The target is a DUF1653 domain-containing protein from Bacillaceae.

Target sequence: MEGRIIVKRGEFYKHFKGNTYQVMGLALDSESKEVMVIYKSFKDEITWVRPYSEFTDVHPEHNVKRFKKVEVTE

Starting nanobody, numbered sequentially along the chain: EVQLVESGGGVVQPGGSLRLSCAASGSTSNGIAEAWYRQAPGKQRELVALILPDGTTYSADSVKGRFTISRVNAKDTVYLQMNSLRPEDTALYYCYMEVAVGGRQLKYWGQGTLVTVSS

The predicted pose of the binder on its target:
Amino acid sequence: MEGRIIVKRGEFYKHFKGNTYQVMGLALDSESKEVMVIYKSFKDEITWVRPYSEFTDVHPEHNVKRFKKVEVTE
Amino acid sequence: EVQLVESGGGVVQPGGSLRLSCAASGSTSNGIAEAWYRQAPGKQRELVALILPDGTTYSADSVKGRFTISRVNAKDTVYLQMNSLRPEDTALYYCYMEVAVGGRQLKYWGQGTLVTVSS
Repeated sequence: MEGRIIVKRGEFYKHFKGNTYQVMGLALDSESKEVMVIYKSFKDEITWVRPYSEFTDVHPEHNVKRFKKVEVTE
Repeated sequence: EVQLVESGGGVVQPGGSLRLSCAASGSTSNGIAEAWYRQAPGKQRELVALILPDGTTYSADSVKGRFTISRVNAKDTVYLQMNSLRPEDTALYYCYMEVAVGGRQLKYWGQGTLVTVSS
């Protein structure tokens, strides 16, 4: 329970370079079976994919969270 | 690193039930997903059931309504409850776990537990 980082469809995340994305969902890579995060840029509406482990990591070169969850009040 | 040990396999009559257990040990705090796969002789290994970080589950169509995956994080244990077993469910059942280590997704497999459904 503790220690799991949870990423859910609909959540907003800010990349350390400043852009904001919305998580569109999770998927499995059909070859590697790895869980992938599907996320969409607010800036240009491009949809991206990245491994769950990388989406949730501390960036190895910049030593900050690659993505930080943003609360959006509706 | 993670070690996975399956248990609960055996021989059961058609229509019977079994509960498989997968005990995880080692560095499990950054778990991402757990799953059960199975492989019958001469067939490719197939996904049976999946549980995601938020507890969302999926099952293969062939077992939907009959098999249920669950996870008890406090015990580092994943289960597969198998009901209404059929001869075609006979297979070696493997536990699978993904763990985040830095930016990498490490994948672990158990050695498997045999389920035989036979009159």

All structures and binding effects described here come from computation, not measurement.

The first design makes Asp54→Ser in the binder's CDR2, where the aspartate lies against target Lys8. It is predicted to bind far more weakly, and the starting sequence remains the template. The complex no longer has a reliable pose, perhaps because serine lacks the charge to complement the lysine.

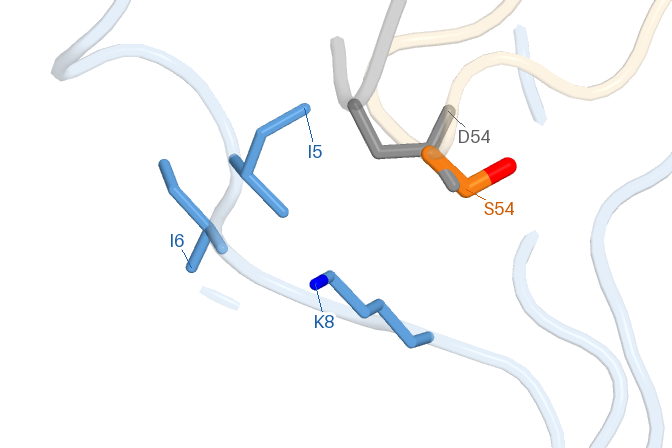
Asp54→Ser beside target Ile5, Ile6 and Lys8, with the old side chain gray, the new one orange and target residues blue. Here and below, any dashes link polar atoms that lie close in one sampled model; the text goes by what most predictions agree on, which may be fewer bonds.

In CDR3, Glu98→Gln replaces an acid that rests against target Glu34 and hydrogen-bonds to the backbone of target Val35. The substitution is predicted to improve binding, and this design becomes the template. Gln98 bonds to the backbone of target Lys33 instead. Although CDR1 loses backbone bonds to target Arg4, removing a negative charge beside a glutamate probably outweighs that.

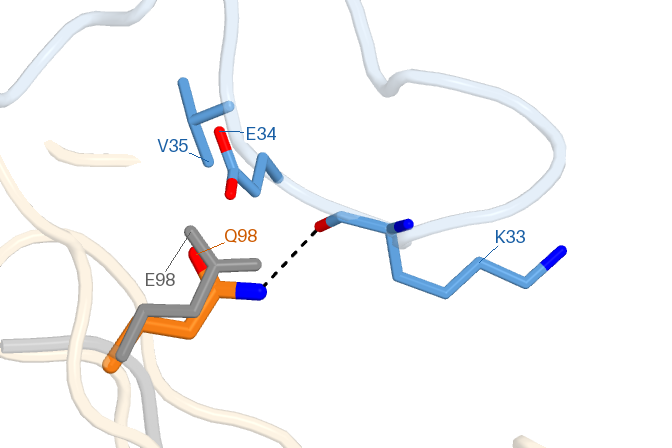
Glu98→Gln with target Lys33, Glu34 and Val35.

Gly31→Lys and Ile32→Leu come together in CDR1, where the glycine grazes target Arg4 and the isoleucine sits against target Val35, Tyr52 and Ser53. The pair is expected to hurt and is dropped. Lys31 finds no stable partner, Leu32 keeps only Tyr52, and binder Glu34 loses its salt bridge to Arg4. Either the added positive charge or leucine's different branching could be responsible.

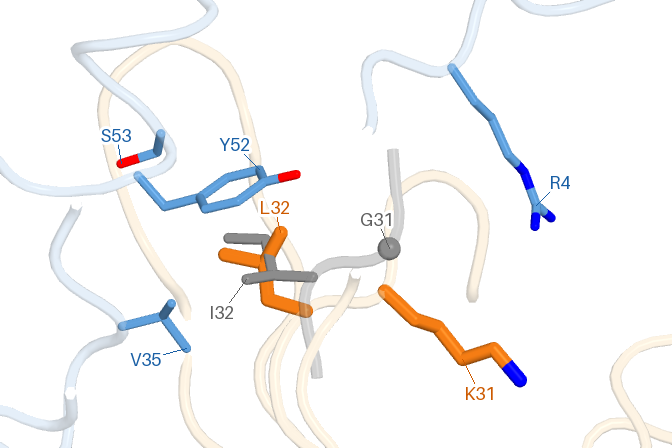
Ile32→Leu and Gly31→Lys with target Arg4, Val35, Tyr52 and Ser53.

Ile32→Ala shortens that same isoleucine, while Glu34→Leu replaces the binder's salt-bridge partner for target Arg4. Binding is predicted to be much worse, so the template stands. The complex cannot be placed with confidence. Nonpolar bulk and a charge pair disappear together, and their costs cannot be separated.

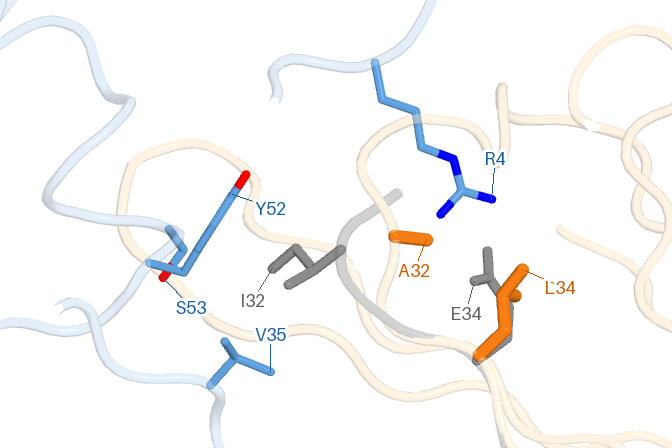
Ile32→Ala and Glu34→Leu laid onto the template's pose, with target Arg4, Val35, Tyr52 and Ser53.

The next design combines Ser29→Thr, at a CDR1 residue that skims target Gly3 and Arg4, with Leu52→Val, at a CDR2 residue touching target Leu26. Predicted binding is about the same, and neither is kept. Both new side chains repeat the old contacts, as suits conservative substitutions. Binder Lys107 trades a backbone bond with target Ser32 for a salt bridge with target Glu34, to no evident benefit.

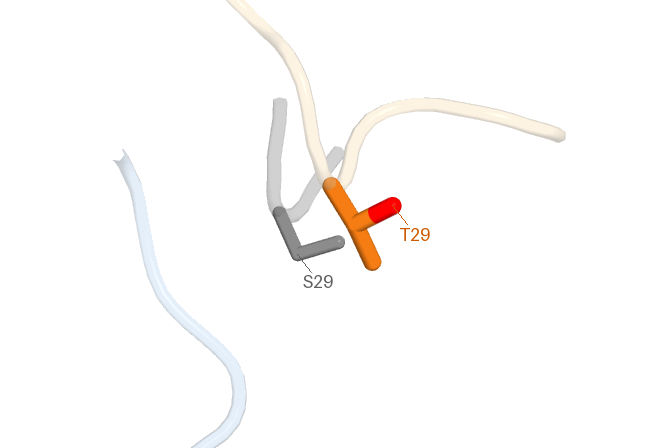
Ser29→Thr, with no target residue near enough to be drawn.

Ala33→Leu enlarges a CDR1 residue that only brushes target Arg4 and Val35. This is expected to make little difference, and the template stays. Leu33 does settle against Val35, and binder Gly31 regains its backbone bond to Arg4. There seems to be room for a larger nonpolar group, but little reward for it alone.

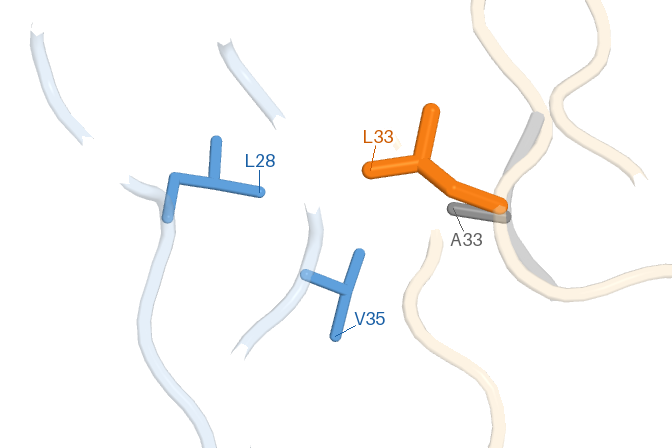
Ala33→Leu with target Leu28 and Val35.

Ala33→Leu now returns with Gln105→Thr in CDR3, where the glutamine leans on target Glu34 and bonds to the backbone of target Val35. This design is predicted to bind more tightly, and both substitutions enter the template. Thr105 hydrogen-bonds to target Glu34 and Ser53, while binder Gln98 adds a bond to the Val35 backbone. Since leucine alone was neutral, threonine probably supplies the gain, at least in its company. A short, branched side chain may hold a hydroxyl neatly between these polar partners.

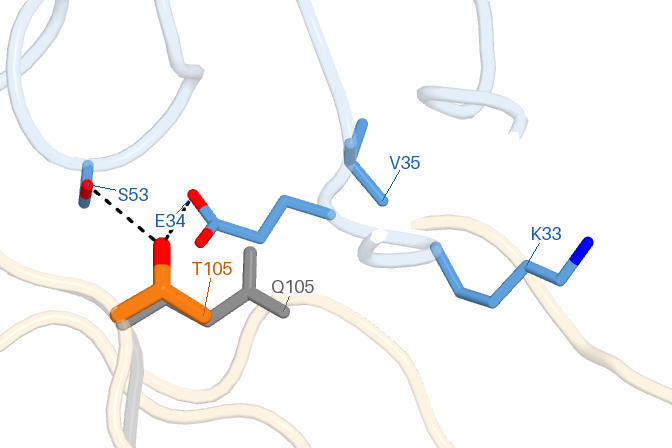
Gln105→Thr with target Lys33, Glu34, Val35 and Ser53.

Asp54→Ser, at the contact with target Lys8, is paired with Gly103→Glu, at a CDR3 residue whose backbone bonds to target Ser53. Together they are predicted to weaken binding greatly and are discarded. Ser54 merely grazes target Ile6. Glu103 keeps the backbone bond but brings its charge against target Glu54 and Asp57. Repulsion is plausible, though the serine was damaging alone and could explain the loss.

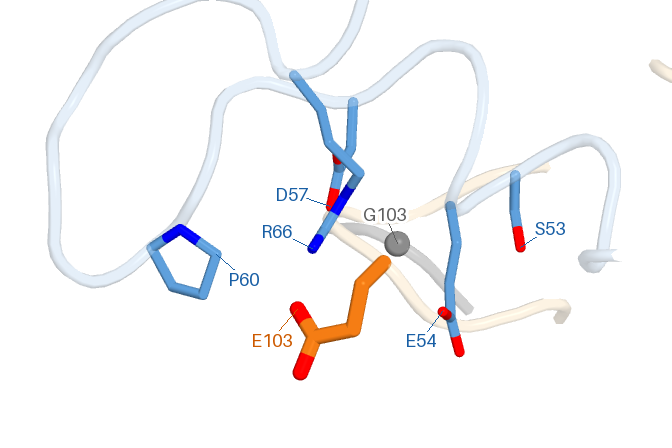
Gly103→Glu with target Ser53, Glu54, Asp57 and Pro60.

Gln98→Met and Thr105→Asn alter the binder's hydrogen-bond partners for the target's Lys33 and Val35 backbone and for its Glu34 and Ser53, respectively. The design is predicted to bind far worse and is set aside. No dependable pose emerges. Methionine cannot replace the amide's bonds, and asparagine places its polar atoms differently from threonine, so either may contribute.

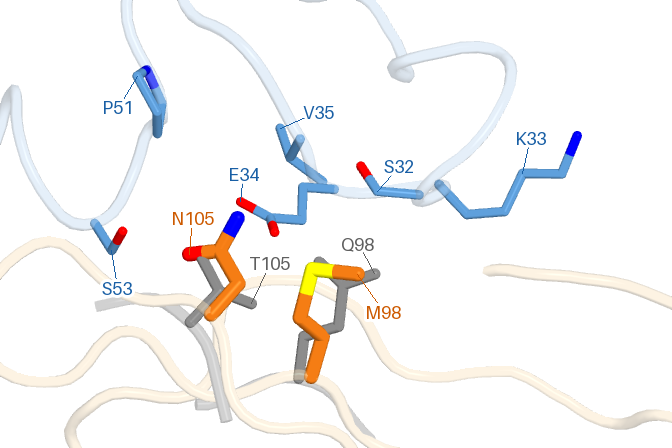
Thr105→Asn and Gln98→Met laid onto the template's pose, with target Lys33, Glu34, Val35 and Ser53.

In CDR1, Thr28→Met and Asn30→Ile replace residues in glancing contact with target Met1 and Ile5, respectively. Predicted binding is essentially unchanged, and the template is retained. Met28 now lies against target Met1 and Glu2, and Ile30 against Ile5. The target's N-terminal loop may be too exposed or mobile to repay the extra nonpolar contact.

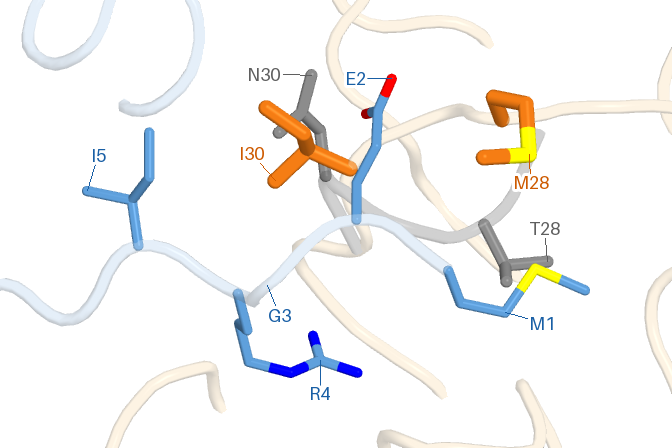
Asn30→Ile and Thr28→Met with target Met1, Glu2, Gly3, Arg4 and Ile5.

Thr28→Leu revisits the residue near target Met1, alongside Gly31→Trp, where the glycine backbone bonds to target Arg4. These substitutions are predicted to impair binding severely and are not kept. The binder's placement becomes uncertain. Crowding by tryptophan is a reasonable suspicion, since position 28 has accepted methionine, but neither substitution is tested alone.

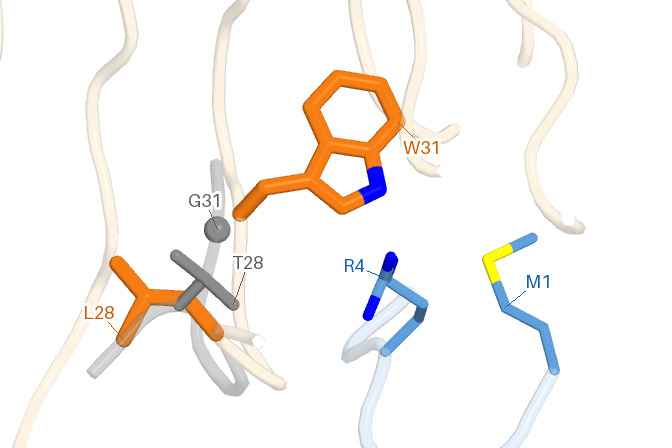
Gly31→Trp and Thr28→Leu with target Met1 and Arg4.

Leu52→Pro and Pro53→Ile shift the proline within CDR2. In the template, the leucine just reaches target Val35 and the proline rests on target Tyr52. The design is predicted to bind more weakly and is dropped. Ile53 spreads across target Arg4, Ile6 and Tyr52, but Pro52 has no lasting contact. Binder Ile32 loses target Val35 and Ser53, and Gln98 its bond to Val35, suggesting that the reshaped loop unsettles its neighbours.

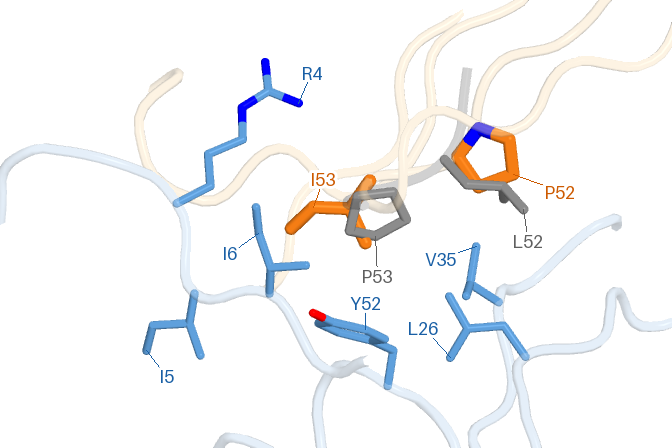
Pro53→Ile and Leu52→Pro with target Arg4, Ile6, Leu26, Val35 and Tyr52.

Gly103→Leu puts a nonpolar side chain on the binder residue whose backbone bonds to target Ser53. It is expected to hurt, so glycine stays. The bond survives and Leu103 reaches target Pro60, but binder Ile32 loses touch with Ser53. With glutamate also appearing in a poorer design, this loop may need glycine's small size or backbone freedom.

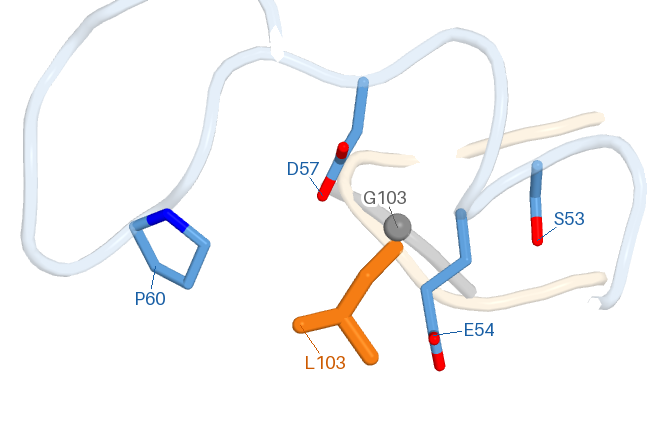
Gly103→Leu with target Ser53, Glu54, Asp57 and Pro60.

Gly31→Ala and Asp54→Glu each add a carbon, at the binder's backbone bond to target Arg4 and its contact with target Lys8, respectively. The pair is predicted to strengthen binding and forms the new template. Both interactions persist, and Ala31 now touches target Met1. Binder Thr28 and Arg71 also engage Met1, while Asn73 meets target Glu2. A methyl may help seat the N-terminus, and the longer acid may suit the lysine, but their shares are unknown.

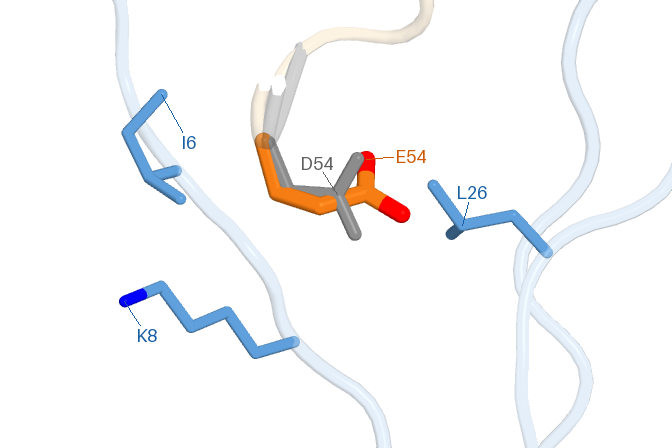
Asp54→Glu with target Ile6, Lys8 and Leu26.

Ala31→Gly removes the methyl against target Met1, and Thr105→Gln replaces the hydroxyl bonded to target Glu34 and Ser53. A large loss of binding is predicted, leaving the template in place. Gln105 still touches both residues and bonds to the Ser53 backbone, but not to Glu34. Gly31, Thr28 and Arg71 lose interactions with Met1, and binder Glu54 leaves target Lys8. This supports the value of the alanine and threonine jointly, without dividing the credit.

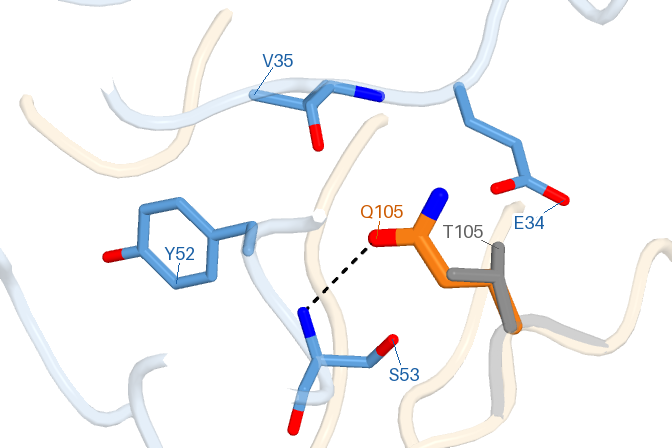
Thr105→Gln with target Glu34, Val35, Tyr52 and Ser53.

Gln98→Ala removes the binder amide that bonds to the backbone of target Lys33 and Val35. It is predicted to bind much more weakly and is not adopted. Ala98 makes no sustained contact, and binder Thr28 and Ile32 lose target Met1 and Ser53, respectively. The amide probably helps hold the wider interface in register.

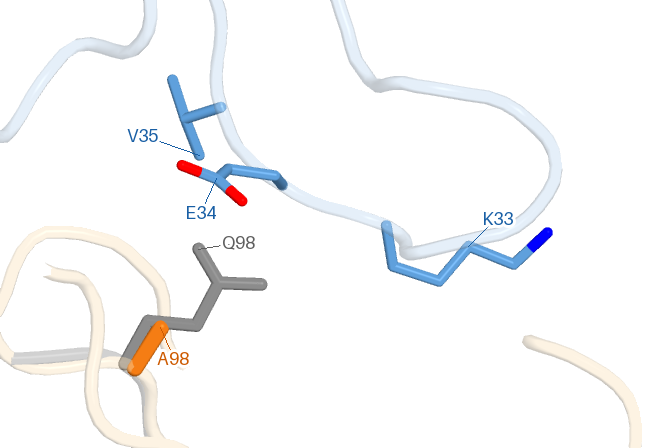
Gln98→Ala with target Lys33, Glu34 and Val35.

The best design therefore carries Gly31→Ala, Ala33→Leu, Asp54→Glu, Glu98→Gln and Gln105→Thr. It is predicted to bind far more tightly than the starting nanobody, although its modelled interface is only moderately confident.

Final sequence: EVQLVESGGGVVQPGGSLRLSCAASGSTSNAILEAWYRQAPGKQRELVALILPEGTTYSADSVKGRFTISRVNAKDTVYLQMNSLRPEDTALYYCYMQVAVGGRTLKYWGQGTLVTVSS

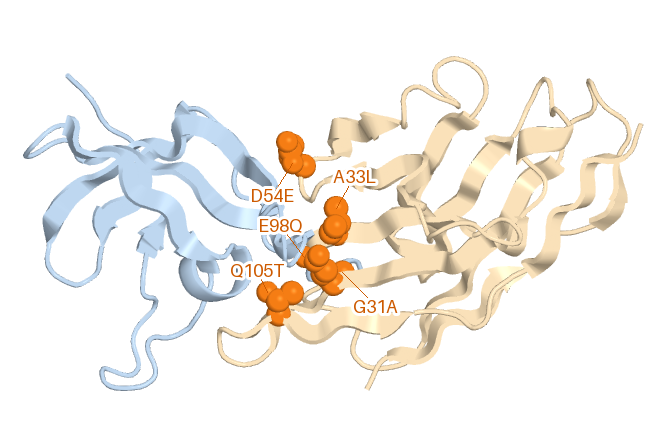
The whole final complex, with the target pale blue, the binder pale orange and side chains that differ from the start as orange spheres.

Against this target, the predictions favor neutral hydrogen-bonding groups along the Lys33–Val35 strand and at Ser53 in the nearby helix. The clearest case is glutamine at binder position 98, which outperforms both glutamate and alanine. Threonine suits 105, between target Glu34 and Ser53, and glycine suits 103.

The favored designs also keep binder Ile32 against target Val35, Tyr52 and Ser53, with Pro53 on Tyr52 and leucine tolerated at 33. They meet the target's positive charges with acids, binder Glu34 for Arg4 and an acid at 54 for Lys8. Position 31 stays small, with alanine touching target Met1 in the best design.

The predictions argue against serine at 54, a side chain at 103 and an acid at 98. Less certainly, because the substitutions came in pairs, they discourage bulk at 31, replacing Ile32 or binder Glu34, and moving the CDR2 proline. Extra nonpolar contact at 28 and 30 brings no predicted gain.